Side-chain changes in a minibinder against a DUF721 domain-containing protein

A cysteine marks the binding site on this DUF721 domain-containing protein, sitting on a strand next to a helical surface of leucines and arginines. The binder is an 88-residue miniprotein with three helices. Every structure and binding outcome here is computed, with nothing measured.

Target sequence: MEDKPERNLEQVASADRRLQKLIEAGRLFDRLDRLVQPTLPEPARGHIRVACIEGRCLVLAAGSPAWASRARLLADSVLETVNRQLPEPLEQTRVIVVESMAR

Starting binder sequence: QDEIDELIELVAQYIKYKFVAAATHNGGNMSPSTKRKRIKSIFNELIEDDDEDDDDDEEEDEEEVFKEAFKAAIKKVRKLVKKAAKKQ

In silico complex, binder last:
Amino acid sequence: MEDKPERNLEQVASADRRLQKLIEAGRLFDRLDRLVQPTLPEPARGHIRVACIEGRCLVLAAGSPAWASRARLLADSVLETVNRQLPEPLEQTRVIVVESMAR
Amino acid sequence: QDEIDELIELVAQYIKYKFVAAATHNGGNMSPSTKRKRIKSIFNELIEDDDEDDDDDEEEDEEEVFKEAFKAAIKKVRKLVKKAAKKQ
Repeated sequence: MEDKPERNLEQVASADRRLQKLIEAGRLFDRLDRLVQPTLPEPARGHIRVACIEGRCLVLAAGSPAWASRARLLADSVLETVNRQLPEPLEQTRVIVVESMAR
Repeated sequence: QDEIDELIELVAQYIKYKFVAAATHNGGNMSPSTKRKRIKSIFNELIEDDDEDDDDDEEEDEEEVFKEAFKAAIKKVRKLVKKAAKKQ
């Protein structure tokens, strides 16, 4: 039976700093997104997600232009939720449309 | 092994969002060539690809530039993750 060394994922990260940054970023935004989902109205869940951060701007992804309009209405609430989790508060929100987001 | 696949999907989602955000920066009021350069810059920043500008004559629409950059980034991430998993 093969025993895997301790943490293959950490070994991957230490082997390539670029990969480590990508992994850390992906995990962060996935975590923030999962914290935001229950704060959304139930019909909006899975259609509006936390995507990334650009500078001091929180980027939200919406599955359609209609959901993007609704995301802009919810943006301040989402920003507030996200800012509770960050050491530096973000100042703005921005909504992009990314198809195939629904869960 | 499922952890590796989940990690790849997580990173792919993040890269996709970064590319889309770059392509729609300033409300999408960029020329196609400017959008292409921003996407390429994001790709190089995240992936550190030295495959510089040999393909400059690929003046295709923005969707094809985005898809190509995204596929290349995902392929590179998969390769790096597999290499690290085989290390030792």

At the start, binder helix 1 runs from target Leu22 and Ile23, past target Cys52, to target Arg94, Ile96 and Val98. Binder helices 2 and 3 meet target Leu22 and Leu19, respectively. Each design is made from the reference, the best binder so far, and compared with it. Residues belong to the binder unless marked as the target's.

Design 1. The takeaway for Ile15Met with Ala22Glu: predicted binding deteriorates. In helix 1 of the reference, Ile15 has no consistent partner and Ala22 only grazes target Glu54. The variant cannot be placed reliably on the target, so repulsion between the glutamates is only a possible cause. Neither change is kept.

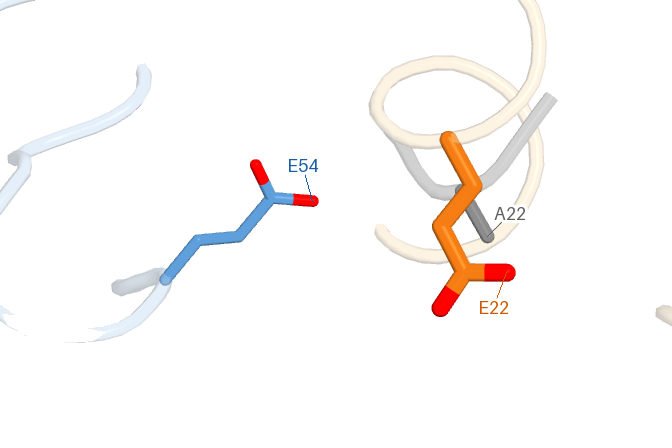
Ala22Glu beside target Glu54, with the old side chain in gray, the new one in orange and the target in blue. These views use one predicted model apiece and draw its polar contacts as dashes; some don't hold up in repeat predictions, and the text doesn't count them.

Design 2. Changes: Leu10Glu and Tyr14Met. Predicted effect on the binder's hold: looser. Leu10 rests on target Gly26, Arg27 and Asp30, while Tyr14 covers target Leu22, Ala25, Gly26, Phe29 and Cys52. The new binding geometry is uncertain, but an acid beside an aspartate and the loss of a broad ring could each undermine helix 1's fit. The reference stays.

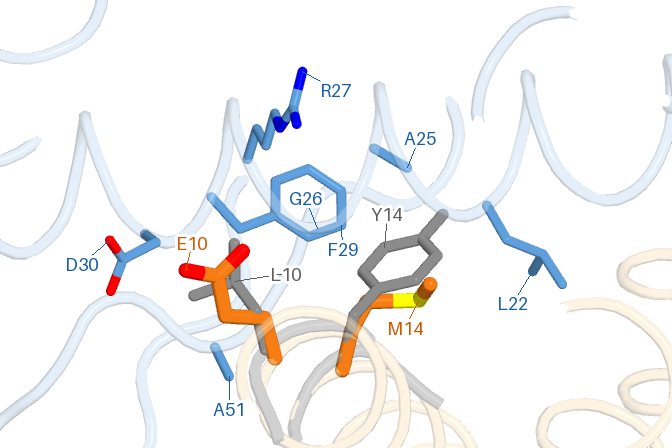
Tyr14Met and Leu10Glu near target Leu22, Gly26, Arg27, Phe29 and Asp30.

Design 3. Against the target, the Leu80Met form is predicted to perform better than the reference. Leu80 in helix 3 lies against target Leu19, whereas methionine only brushes target Leu19 and Leu22. Elsewhere, Lys18 gains a hydrogen bond to the backbone of target Ile53, and Ala21 settles onto target Ile96. The flexible methionine may let helix 1 seat more closely. This becomes the reference.

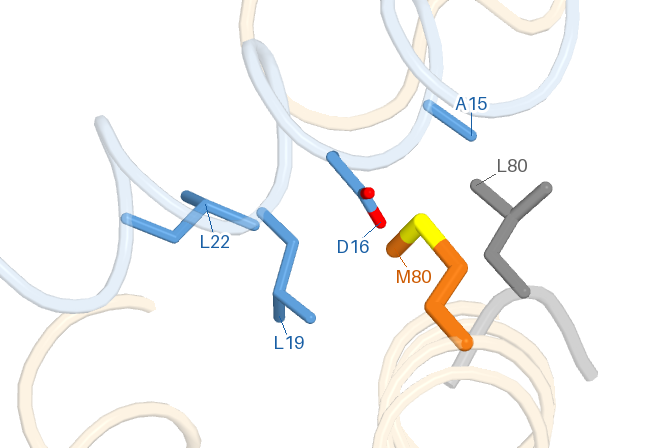
Leu80Met with target Ala15, Asp16, Leu19 and Leu22.

Design 4. In the Val11Glu and Lys16Leu variant, the modelled hold is much weaker. Val11 nestles against target Leu22 and Ile23, while Lys16, also in helix 1, just reaches target Val98. No dependable arrangement emerges for the variant. Burying a charge against nonpolar side chains is the likelier problem, though the changes are not tested separately. Both are dropped.

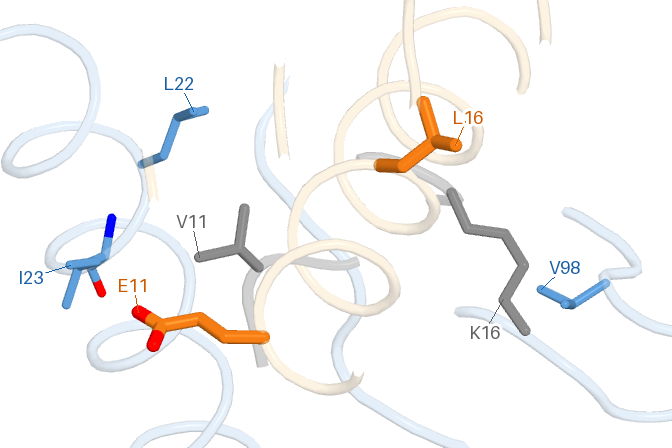
Val11Glu and Lys16Leu, laid onto the earlier design's pose, with target Leu22, Ile23 and Val98.

Design 5. With Gln13Arg and Tyr17Phe, the predicted grip is tighter than before. Gln13 has no regular partner, but Arg13 forms a salt bridge with target Asp33, despite the nearby positive charge of target Arg49. Phe17 keeps the ring's contacts with target Ala51, Ala61 and Val98 and adds target Met101. Either the charge pair or removing a hydroxyl from this nonpolar patch could help. Both changes carry forward.

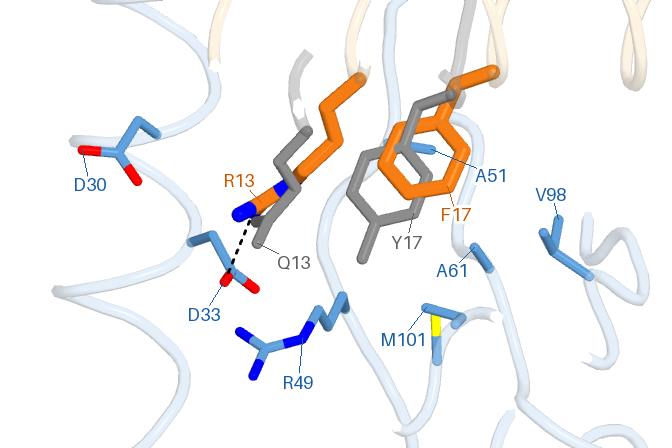
Tyr17Phe and Gln13Arg among target Asp33, Arg49, Ala51, Ala61, Val98 and Met101.

Design 6. The takeaway for Glu45Gln: computed binding holds steady. Glu45 in helix 2 skims target Arg18, and glutamine makes no lasting contact, so this negative charge appears to contribute little. The reference keeps Glu45.

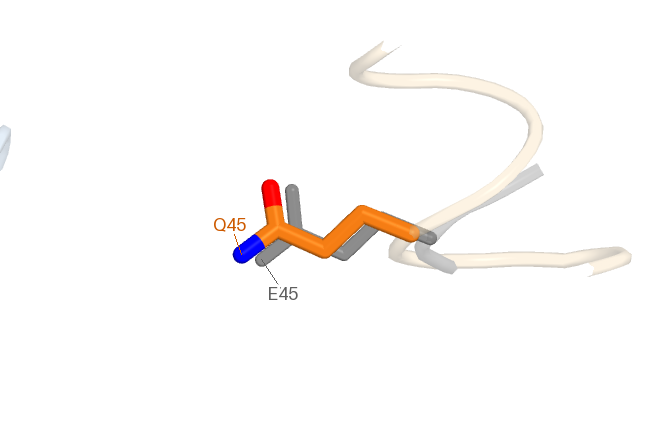
Glu45Gln, with no target residue close enough to be drawn.

Design 7. Changes: Ile47Leu and Glu48Gly. Expected effect on the hold: tighter. Position 47 in helix 2 stays in light contact with target Arg18 and Leu22. Loop residue Glu48, salt-bridged to target Arg18 at the start, by now only grazes it, as does glycine. Meanwhile Met80 gains packing against that arginine, perhaps because a reshaped helix end and a more flexible loop let it approach. Both changes enter the reference.

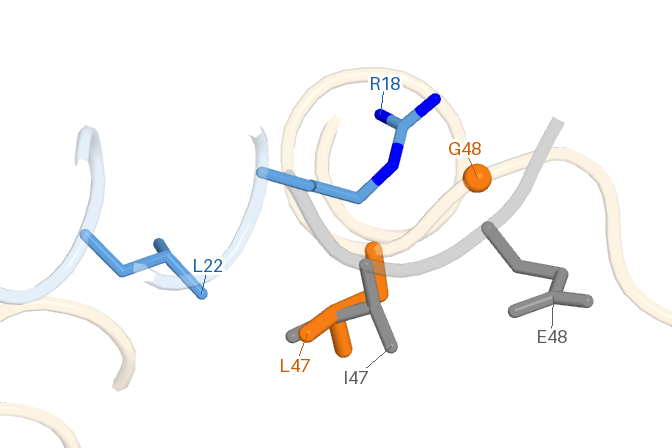
Ile47Leu and Glu48Gly beside target Arg18 and Leu22.

Design 8. The form with Glu3Asp, Ile15Val, Phe17Met and Ala84Tyr is predicted to perform on a par with the reference. Position 3 remains without a stable contact, and position 15 still brushes target Leu22. Met17 covers target Ala51, Ala61 and Val98 as phenylalanine does, suggesting that this patch accepts more than one nonpolar shape. Tyr84 leans on target Leu19 more fully than alanine, without net benefit. None is retained.

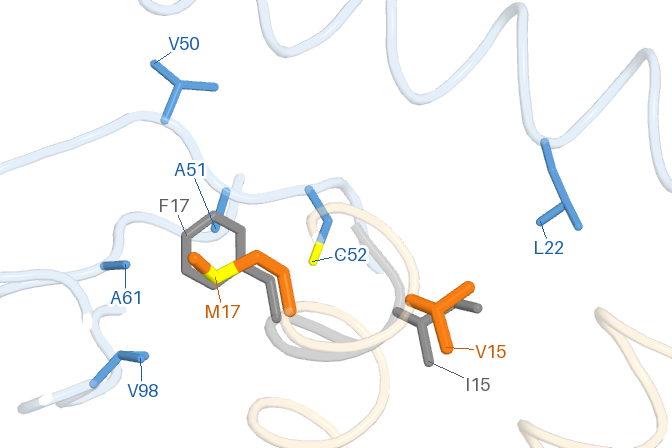
Phe17Met and Ile15Val with target Leu22, Ala51, Cys52, Ala61 and Val98.

Design 9. In the Lys18Tyr and Asn44Glu variant, the computed hold is far weaker. Lys18 lies along target Cys52 and hydrogen-bonds to the backbone of target Ile53, and tyrosine loses both interactions. Position 44 in helix 2 grazes target Arg18 either way. The contacts point toward the lysine, whose slender chain and terminal amine can reach a strand edge that a rigid ring may not. The reference stands.

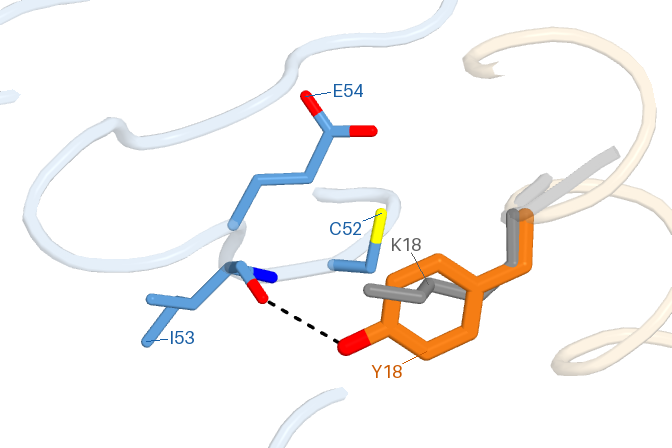
Lys18Tyr beside target Cys52, Ile53 and Glu54.

Design 10. The Glu3Ile variant's predicted grip is no tighter or looser than before. Neither side chain engages the target consistently from the start of helix 1, so the added nonpolar surface seems to have nothing to cover. Glu3 stays.

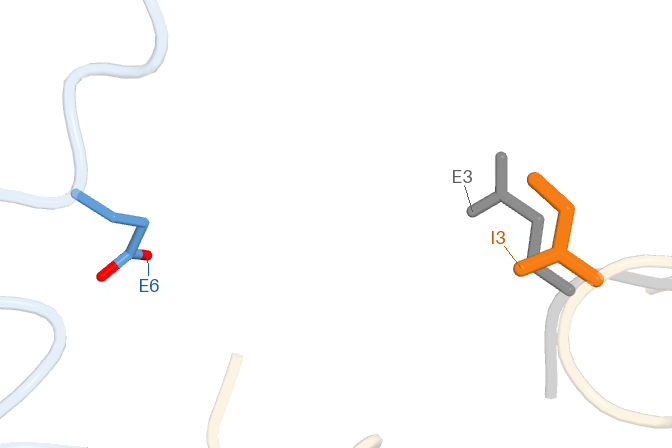
Glu3Ile near target Glu6.

Design 11. The takeaway for Ile4Asp with Leu47Glu: modelled binding deteriorates sharply. Position 4 has no persistent contact before or after. Glu47 still skims target Arg18 but loses leucine's light touch on target Leu22, and Met80 no longer rests against target Arg18. A charge at 47 may disturb the local nonpolar packing, although Asp4 could contribute too. Both changes are discarded.

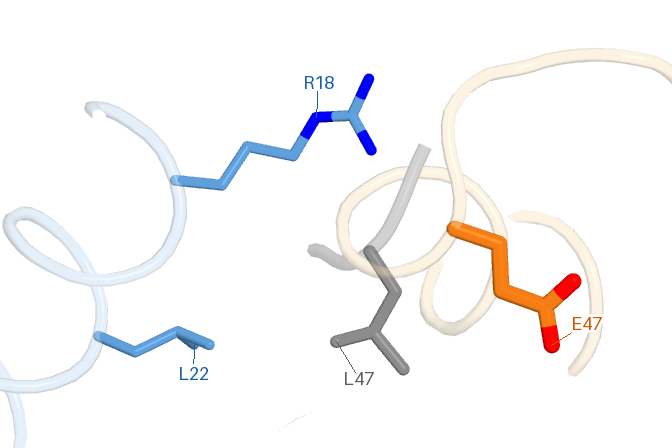
Leu47Glu with target Arg18 and Leu22.

Design 12. Changes: Leu10Asp and Gly48Ala. Predicted effect on the hold: looser. Asp10 gives up leucine's packing against target Gly26, Arg27 and Asp30 and puts a negative charge beside that aspartate. Position 48 remains marginal to target Arg18, and a new contact between Glu3 and target Leu9 does not compensate. As in design 2, an acid at 10 is a plausible culprit. The reference is unchanged.

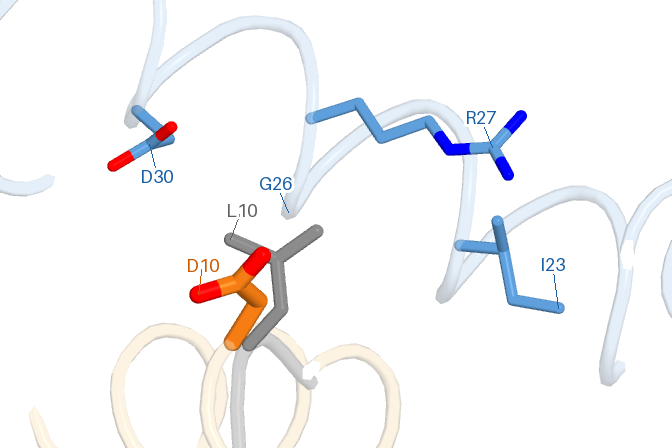
Leu10Asp among target Ile23, Gly26, Arg27 and Asp30.

Design 13. Against the target, the Arg13Gln and Thr24Asn form is computed to match the reference. Gln13 loses both arginine's salt bridge, here modelled with target Asp30, and its like-charge approach to target Arg49, effects that may offset each other. Asn24 preserves the backbone hydrogen bond to target Arg94, while Ala21 loses its packing against target Ile96. The salt bridge looks dispensable, but neither change is adopted.

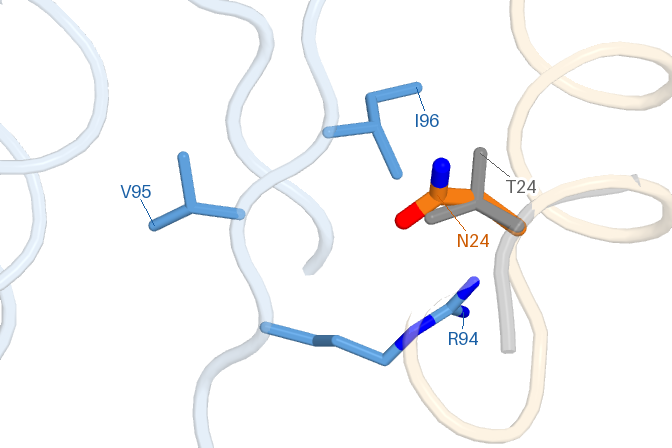
Thr24Asn beside target Arg94, Val95 and Ile96.

Design 14. In the Leu47Lys variant, the predicted hold is much weaker. Lysine trades faint contacts with target Arg18 and Leu22 for a backbone hydrogen bond to that arginine, which hardly explains so large a loss. Taken with design 11, either charge seems unwelcome, perhaps because leucine supports the binder's own packing beside the interface. Leu47 stays.

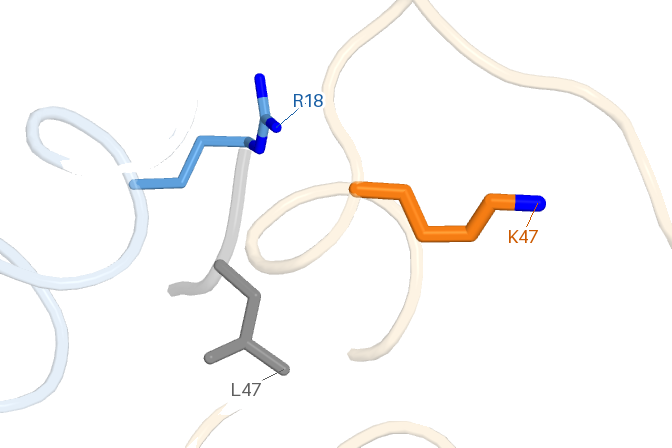
Leu47Lys near target Arg18, with the old binder laid onto the new pose.

Design 15. With Glu6Arg, Val20Ala, Arg38Ala and Asn44Leu, the modelled grip is tighter than before. Position 6, previously unengaged, now puts a positive charge near target Arg34. Ala20 only skims target Ile96 and Val98, where valine sits snugly, and Ala21 loses its packing against target Ile96. In helix 2, position 38 still lacks a partner and position 44 still grazes target Arg18. These contacts do not explain the gain, though alanine and leucine favor helices more than valine and asparagine do. All four changes carry forward.

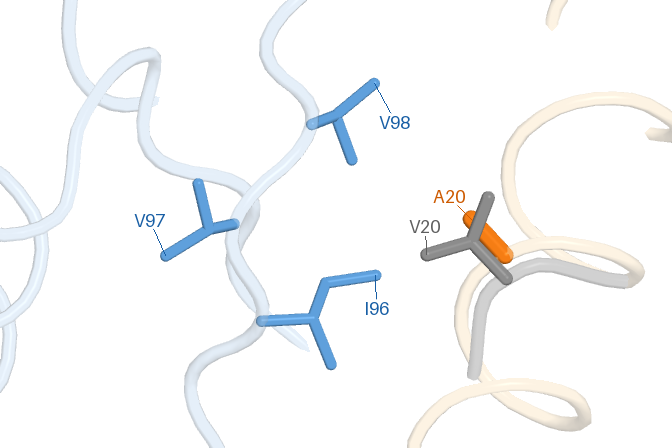
Val20Ala with target Ile96, Val97 and Val98.

Design 16. The takeaway for Val77Leu: predicted binding holds steady. Valine in helix 3 brushes target Leu22, and leucine also reaches target Leu19, apparently too lightly to matter. The reference keeps Val77.

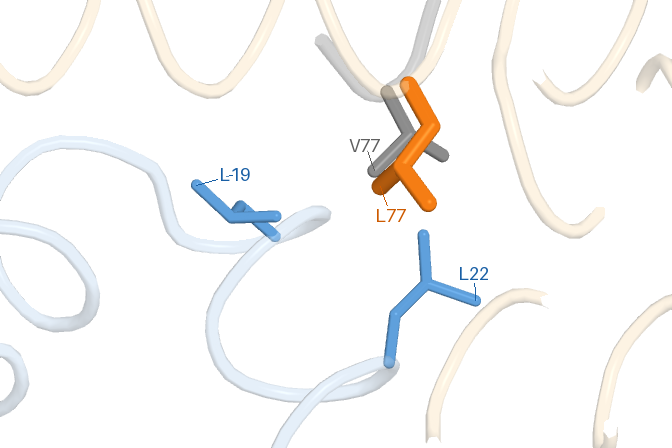
Val77Leu beside target Leu19 and Leu22.

Design 17. Changes: Val11Phe, Tyr14Asn, Lys18Arg and Ala84Gly. Computed effect on the hold: far looser. In the reference, Val11 meets target Leu22 and Ile23, and Tyr14 spans target Leu22, Ala25, Phe29 and Cys52. Lys18 bonds to the backbone of target Ile53, and Ala84 sits against target Val12. The variant has no trustworthy placement. Crowding at 11 and lost ring packing at 14 are plausible causes, but no single change can be blamed. All are dropped.

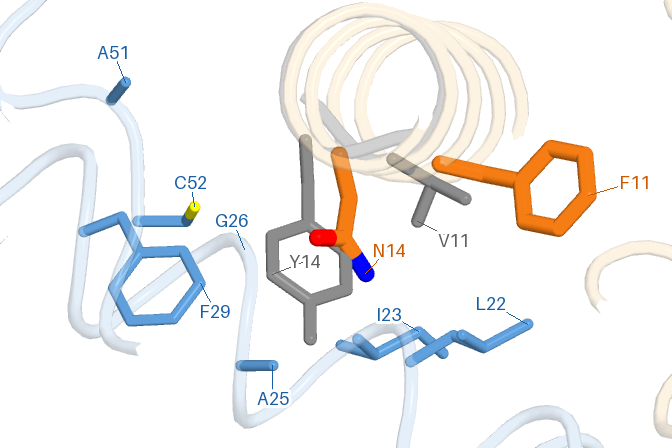
Tyr14Asn and Val11Phe among target Leu22, Ile23, Ala25, Phe29 and Cys52.

Design 18. Against the target, the Thr24Met form is expected to perform about as well as the reference. At the end of helix 1, methionine keeps the backbone hydrogen bond to target Arg94 and exchanges threonine's side-chain bond for packing against target Ile96 and Val97. The trade appears even, and Thr24 stays.

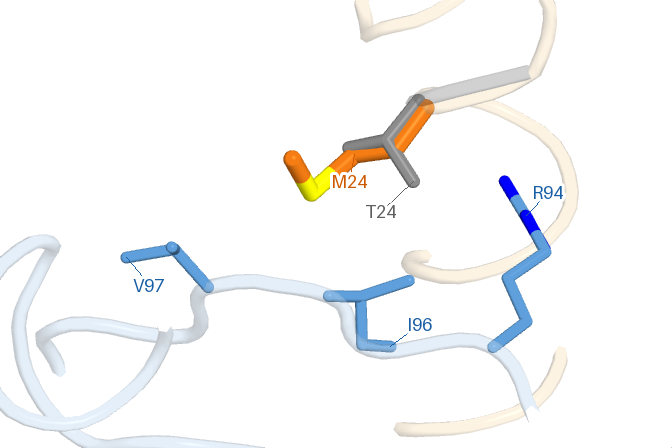
Thr24Met with target Arg94, Ile96 and Val97.

Design 19. In the Phe17Tyr, Ala20Met, Ala21Tyr and Leu46Phe variant, the predicted hold is far weaker. Tyr17 loses target Met101, Met20 rests on target Val98, and position 46 stays against target Leu22. Tyr21 spreads over target Glu54, Val59, Arg94 and Ile96 but lacks alanine's backbone hydrogen bond to that arginine. Lys18 gains a salt bridge with target Glu54 and Thr24 meets target Ile96. However, Arg13 parts from target Asp33, and target Arg94 loses a hydrogen bond from Thr24 and packing from His25. The added bulk may shift helix 1 off its polar contacts. None is kept.

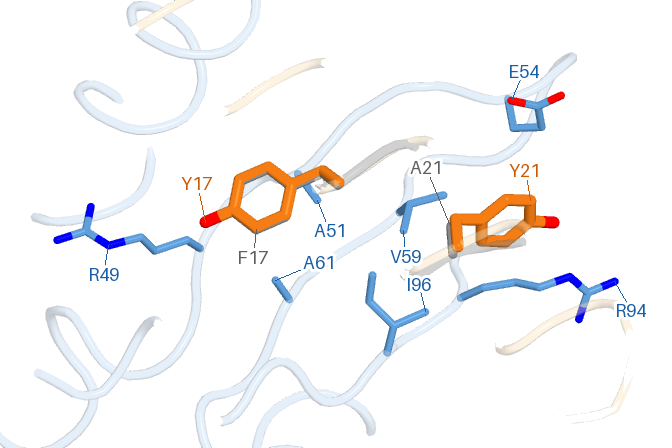
Phe17Tyr and Ala21Tyr among target Ala51, Glu54, Val59, Ala61, Arg94 and Ile96.

The best binder overall is design 15, predicted to bind far better than the start and with a confidently modelled interface. It carries Glu6Arg, Gln13Arg, Tyr17Phe, Val20Ala, Arg38Ala, Asn44Leu, Ile47Leu, Glu48Gly and Leu80Met.

Final binder sequence: QDEIDRLIELVARYIKFKFAAAATHNGGNMSPSTKRKAIKSIFLELLGDDDEDDDDDEEEDEEEVFKEAFKAAIKKVRKMVKKAAKKQ

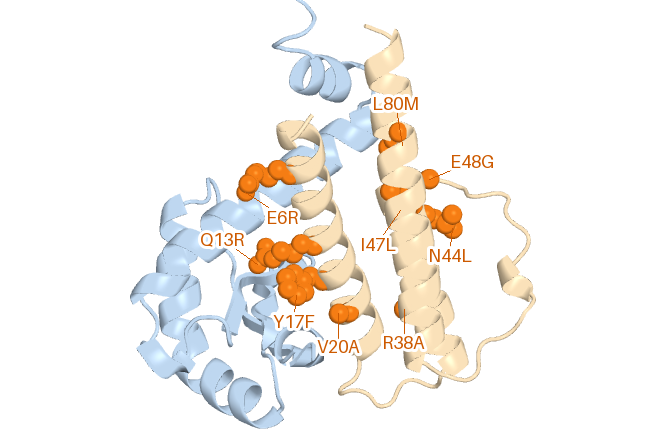
The whole final complex, with the target in pale blue, the binder in pale orange and side chains that differ from the start as orange spheres.

The predictions favor a binder whose helix 1 carries the interface on a largely nonpolar face. Leu10 and Val11 fit the target's helix, the Tyr14 ring reaches across to target Cys52, and phenylalanine, or perhaps methionine, at 17 covers target Ala51, Ala61 and Val98. Polar contacts secure the strands: Lys18 reaches the backbone of target Ile53, while a small Ala21 and the more tolerant position 24 make backbone hydrogen bonds to target Arg94. Around target Arg18, Leu19 and Leu22, the models prefer methionine at 80 and a nonpolar residue at 47.

The clearest thing to avoid is a charge at 47. Designs with several changes also argue against acids at 10 or 11, losing the ring at 14, replacing Lys18, and adding bulk at 20 and 21.